The surface that this minibinder covers on bacterial D-alanyl-D-alanine dipeptidase is formed mainly by one face of a helix, a neighbouring helical stretch and the loop that follows it. It mixes nonpolar side chains with polar and charged ones.

Target sequence: MTNIIFEQIPIQENGEPLLCLAELGFILEPAYFNMGLSDDPNLYAREGVVKKLIQISNRLGEYRFKIWDPWRSREVQNNIYQKYWSELSTEHPEWDEDQLKDEVGKFVTVPDNPERVPPHATGGSVDLTLVDLDGNELDMGTCFDHFGAEAATLYYEEDGRDIAIRDNRRLLRQAMESAGFRSDEDEWWHFDYGNQLWAAQFGHDFAIYGEK

Starting binder: MSIYELDKKIAKAKTKEELIEVFKEIDEFPDEVKELLKKLNVDLSVPVEDMSVEELDIIKVALEIYYKKINN

All structures and binding outcomes here come from computation rather than measurement. Each mutant carries substitutions in the binder and is compared with the reference, the best design so far, from which it is made.

Is changing D to G at position 57 and I to A at position 58 favourable for binding the target?

Prediction: No, highly unfavourable. In the reference, D57 on the binder's fourth helix forms a hydrogen bond with target N58 and a salt bridge with target R59, while binder I58 rests against target K51. The mutant has no reliable binding pose, plausibly because the smaller residues give up these contacts and glycine also destabilises helices.

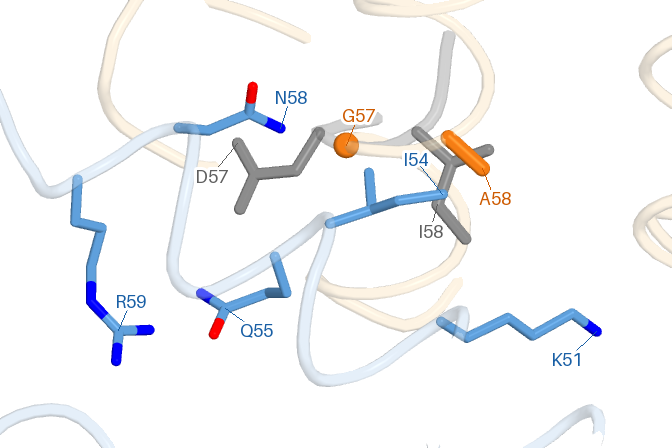
D to G at position 57 and I to A at position 58 near target K51, N58 and R59, with old side chains gray, new ones orange and target residues blue. Dashes in these pictures mark polar contacts in a single prediction; the text goes by what most predictions agree on, which may be fewer bonds.

What word describes the binding consequence of E to N at position 54 with D to E at position 57?

Prediction: Decline, and a large one. Binder E54 and D57 both lie against target Q55 in the reference, and the mutant cannot be placed with confidence. Glutamate keeps the charge at position 57 but is longer, so reach may matter, although the charge lost at position 54 could also be responsible.

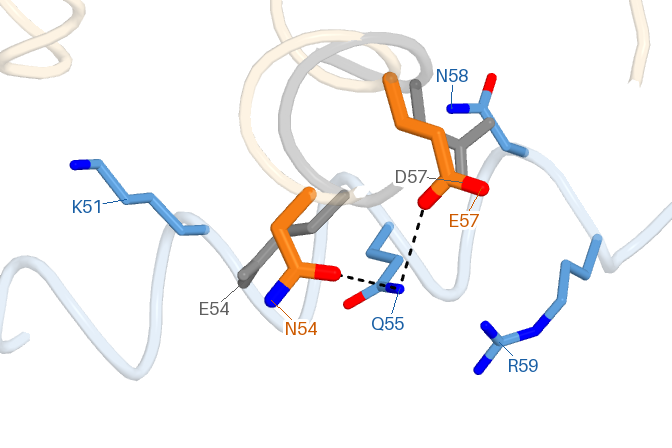
E to N at position 54 and D to E at position 57, with target K51, Q55, N58 and R59.

Which label fits N to Y at position 41 with D to N at position 57: beneficial, detrimental or neutral?

Prediction: Strongly detrimental. Binder N41, in a loop, hydrogen-bonds to target E47 in the reference. Tyrosine is much bulkier, and asparagine at position 57 lacks the charge for a salt bridge with target R59. Either could explain why no dependable pose emerges.

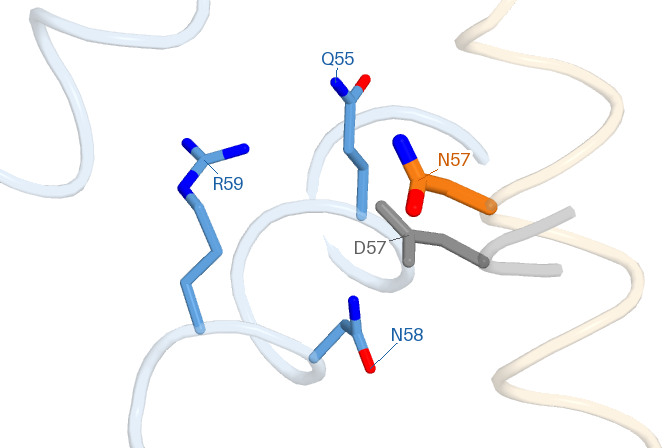
D to N at position 57, with target Q55, N58 and R59.

Do K to Q at position 60 and I to H at position 65 leave the mutant binding the target better or worse than the reference does?

Prediction: Worse. On the fourth helix, binder Q60 keeps the hydrogen bond to target N58 but loses lysine's packing there. Binder H65 still meets target L24, and adds contact with target G25 and a hydrogen bond to the backbone of target E23. Elsewhere, binder K39 gains a salt bridge, but binder K14 and D57 lose their hydrogen bonds to target R59 and N58, respectively. The losses may outweigh the gains.

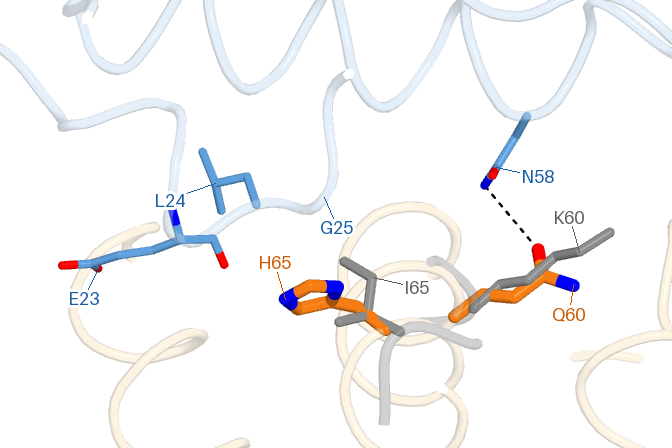
K to Q at position 60 and I to H at position 65, with target E23, L24, G25 and N58.

Do L to H at position 36 and L to A at position 40 disrupt association with the target?

Prediction: Yes, severely. On the reference's third helix, L36 grazes target L24, and L40 has a backbone hydrogen bond with target K51. The mutant's placement is uncertain. Alanine can make the same backbone bond, so any harm at position 40 more likely comes from losing leucine's nonpolar bulk.

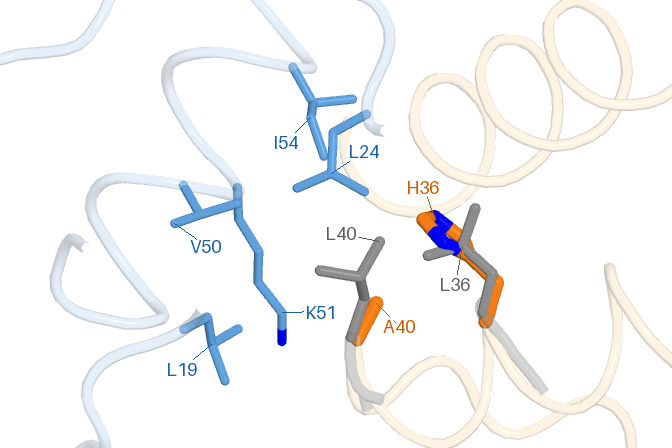
L to H at position 36 and L to A at position 40, laid onto the reference's pose near target L24, K51 and I54.

True or false: K to H at position 14 with V to Q at position 53 makes a weaker binder?

Prediction: False; binding barely shifts. Binder K14, in a loop, has a backbone hydrogen bond with target R59, whereas H14 makes no lasting contact. Binder position 53 goes from brushing target R59 to brushing target Q55. Both positions appear peripheral, and the reference stays.

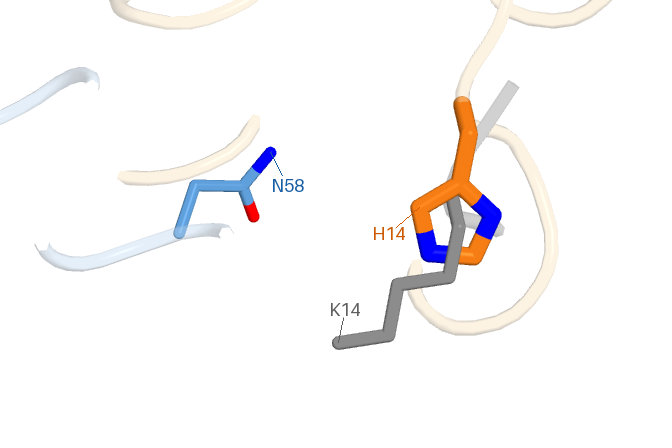
K to H at position 14, with target N58.

Would I to Y at position 58 with V to L at position 61 be a favourable change for binding?

Prediction: No, very unfavourable. Binder I58 and V61 sit against target K51 and I54, respectively, and the mutant finds no convincing pose. Tyrosine may be too large for the space between the helices, though leucine's effect cannot be separated from it.

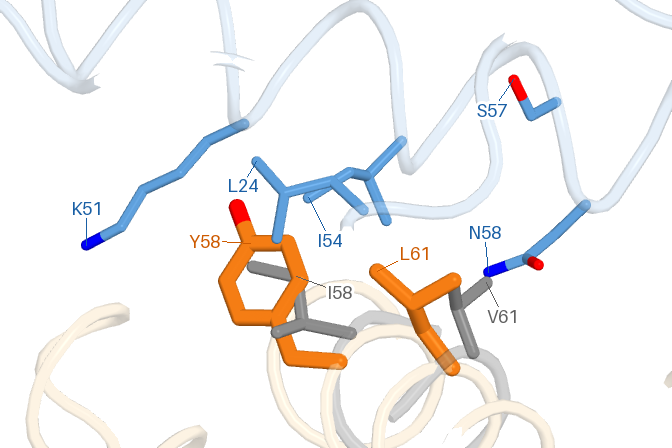
I to Y at position 58 and V to L at position 61, with target L24, K51, I54 and S57.

What is the effect on binding of L to H at position 36 with I to V at position 58?

Prediction: None to speak of. Binder H36 rests on target L24, which leucine only grazes, and binder V58 keeps contact with target K51 while also meeting target I54. Valine is branched and nonpolar like isoleucine, which probably explains its acceptance. Since H36 is tolerated here, alanine at position 40 is the likelier cause of the decline in the earlier mutant carrying H36. Neither substitution is kept.

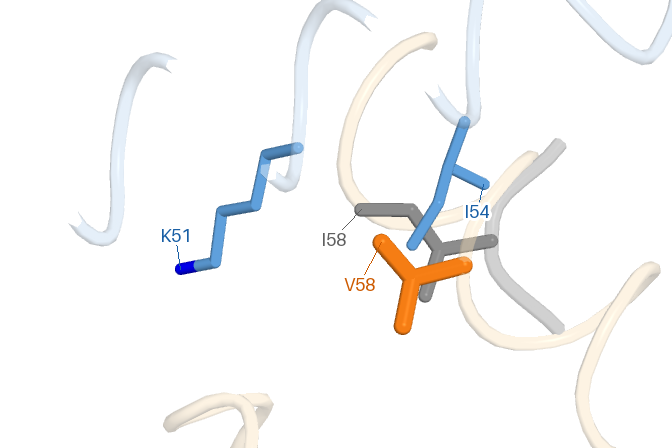
I to V at position 58, with target K51 and I54.

Is L to F at position 36 with I to K at position 58 beneficial, detrimental or neutral?

Prediction: Detrimental, by a wide margin. Lysine puts a positive charge where binder I58 meets target K51, so repulsion is a reasonable guess. With no trustworthy pose for the mutant, crowding of target L24 by the phenylalanine remains possible too.

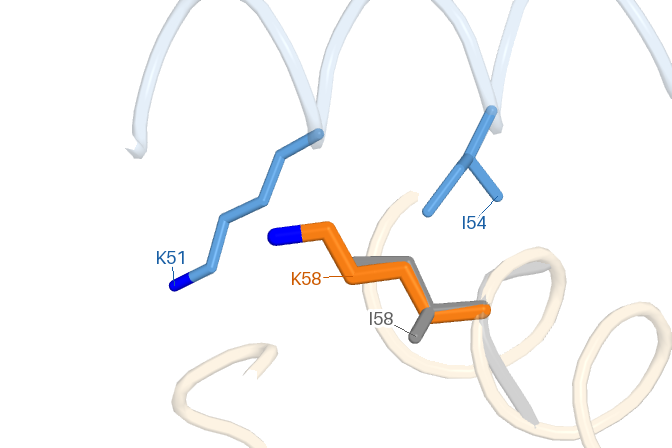
I to K at position 58, laid onto the reference's pose beside target K51 and I54.

Is binding better or worse after N to G at position 41 and E to D at position 54?

Prediction: Worse. Glycine has no side chain to offer target E47, and aspartate may be too short to lie against target Q55 as glutamate does. These are inferences from the reference, because the mutant's position on the target is unresolved.

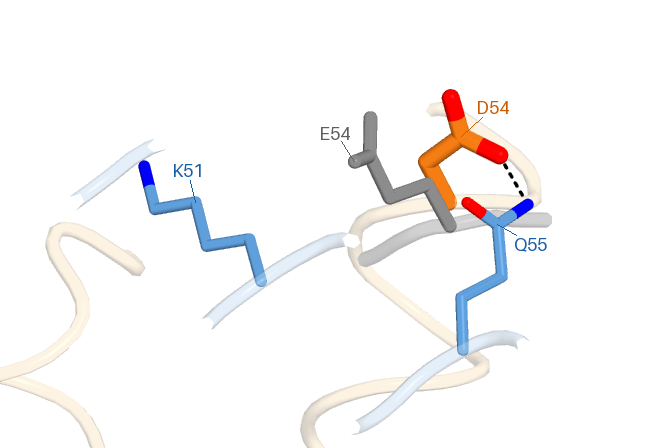
E to D at position 54, with target K51 and Q55.

Is association disrupted by L to A at position 40 with N to G at position 41?

Prediction: Yes, greatly. These binder residues hydrogen-bond to target K51 and E47 in the reference, and trimming both leaves no reliable pose. Both mutants containing A40 fare very poorly, which suggests that the end of the third helix needs a larger side chain, though neither isolates it.

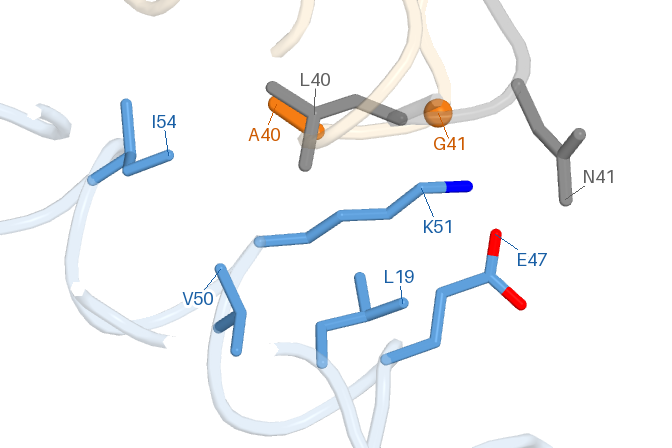
L to A at position 40 and N to G at position 41, with target L19, E47, V50 and K51.

True or false: K to I at position 39 with V to F at position 61 weakens binding?

Prediction: False, binding becomes much stronger. Binder K39 only skims target L19, whereas I39 settles against target L24, as binder L40 now does. Binder F61 keeps valine's contact with target I54 and extends to target F26 and S57. Fuller burial of this largely nonpolar patch probably outweighs the lost backbone hydrogen bond between binder L40 and target K51. Both substitutions enter the new reference, and they share the credit.

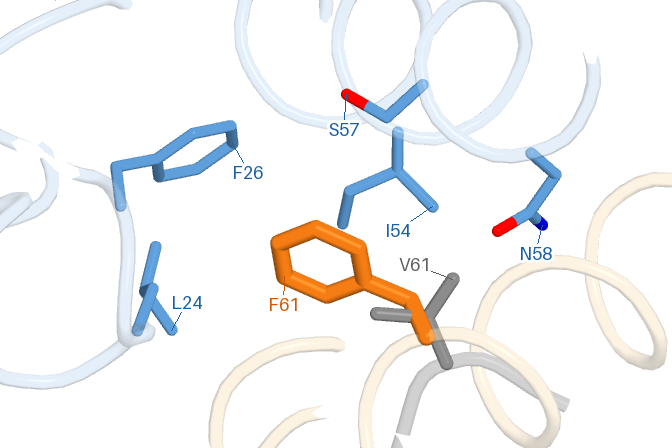
V to F at position 61, with target L24, F26, I54 and S57.

Does changing N to G at position 41 and F to R at position 61 favour binding?

Prediction: No, it is highly unfavourable. Binder position 41 hardly reaches the target before or after. Binder R61 still meets target I54 and hydrogen-bonds to target S57 and the backbone of target L24, but it loses target F26. Binder L36 and I39 also lose their packing against target L24. Polar bonds seem a poor exchange for nonpolar contact here.

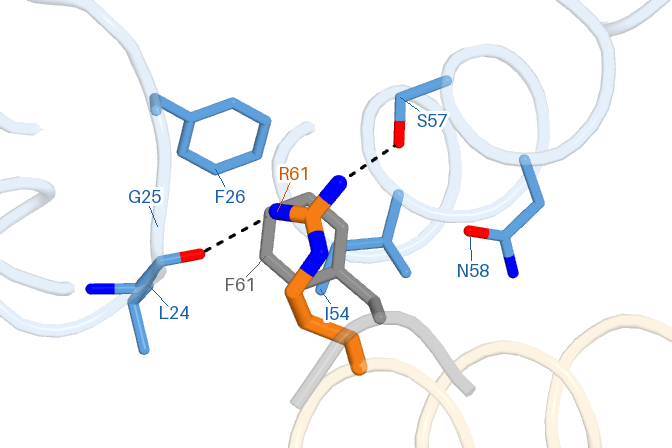
F to R at position 61, with target L24, F26, I54 and S57.

Which word sums up the binding consequence of L to M at position 19 with K to M at position 60?

Prediction: Improvement. On the binder's second helix, L19 has no stable target contact, while M19 just reaches target R59. Binder M60 touches target N58 more lightly than lysine does, and binder E64 gains a salt bridge with target R64. These modest changes do not clearly explain the gain. Both methionines are carried into the reference.

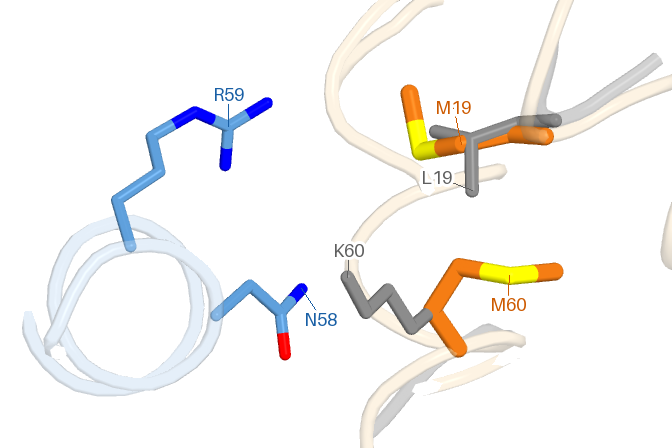
L to M at position 19 and K to M at position 60, with target N58 and R59.

Should V to L at position 53 with M to K at position 60 be labelled beneficial, detrimental or neutral?

Prediction: Neutral. Binder L53 brushes target R59, where valine has no steady contact. Binder K60 again lies against target N58, binder N41 regains its hydrogen bond to target E47, and the salt bridge to target R64 disappears. Neither M60 nor that bridge therefore looks essential, though the new contacts may compensate. The reference is unchanged.

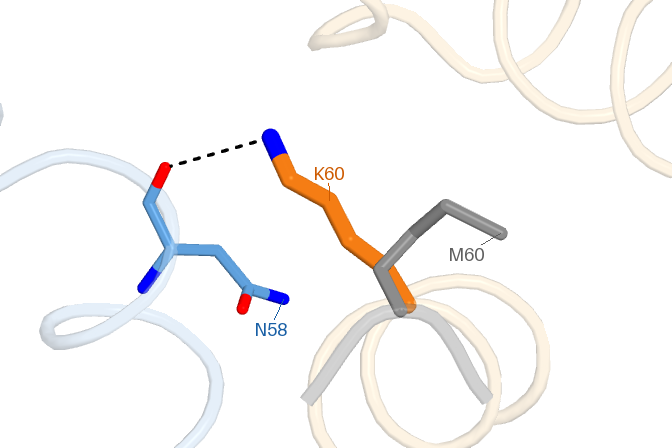
M to K at position 60, with target N58.

With A to H at position 11 and K to E at position 12, does the mutant hold the target more or less tightly than the reference does?

Prediction: Neither; binding looks about equal. Both positions, on the binder's first helix, lack lasting target contacts in the reference. Binder H11 reaches target G61 and hydrogen-bonds to target R64, while binder E12 stays unengaged. Contacts at the rim may add little because water competes for them, and the pair is not kept.

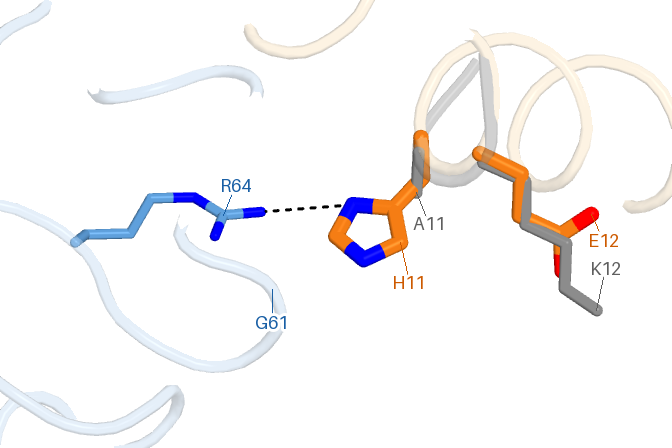
A to H at position 11 and K to E at position 12, with target G61 and R64.

Do D to F at position 57 and I to H at position 65 disrupt the binder's association with the target?

Prediction: Yes, severely. Binder F57 leans on target N58 but loses aspartate's hydrogen bonds to it and the salt bridge with target R59. Binder H65 meets target G25 as isoleucine does, and binder E54 loses its salt bridge with target K51. The missing polar contacts are the likely cause, although H65 also appears in an earlier unfavourable mutant.

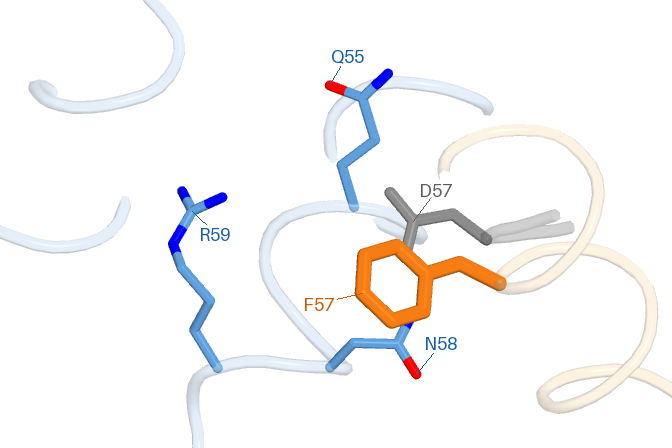
D to F at position 57, with target Q55, N58 and R59.

The best design overall carries L to M at position 19, K to I at position 39, K to M at position 60 and V to F at position 61. It is predicted to bind far better than the starting binder, with a confidently modelled interface.

Final sequence: MSIYELDKKIAKAKTKEEMIEVFKEIDEFPDEVKELLKILNVDLSVPVEDMSVEELDIIMFALEIYYKKINN

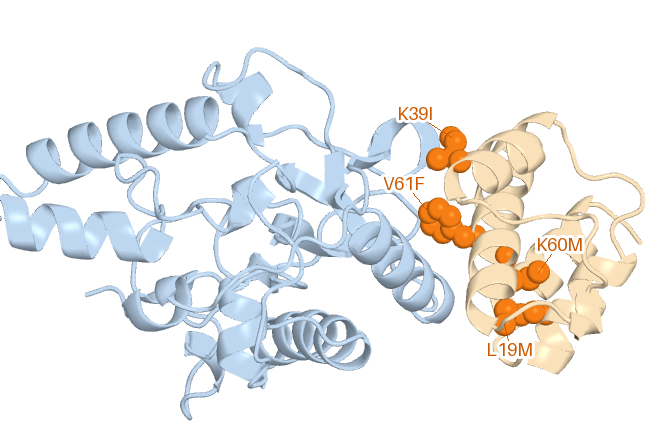
The final complex, with the target pale blue, the binder pale orange and side chains that differ from the start as orange spheres.

The predictions favour a binder that covers the target's nonpolar patch and keeps the polar contacts beside it. On the binder's fourth helix, that means phenylalanine at position 61 against target F26 and I54, isoleucine or valine at position 58 against target K51 and I54, and aspartate at position 57 for target N58 and R59. Binder E54 pairs with target K51, binder I65 rests on target G25, and nonpolar side chains at binder positions 39 and 40 cover target L24. The methionines at positions 19 and 60 are predicted to help as a pair, while binder positions 11, 12, 14 and 53 appear tolerant.

Because the substitutions come in pairs, warnings about single positions are inferences. The predictions argue against replacing binder D57, shrinking binder L40 or E54, putting tyrosine or lysine at position 58, or placing arginine at position 61 or histidine at position 65.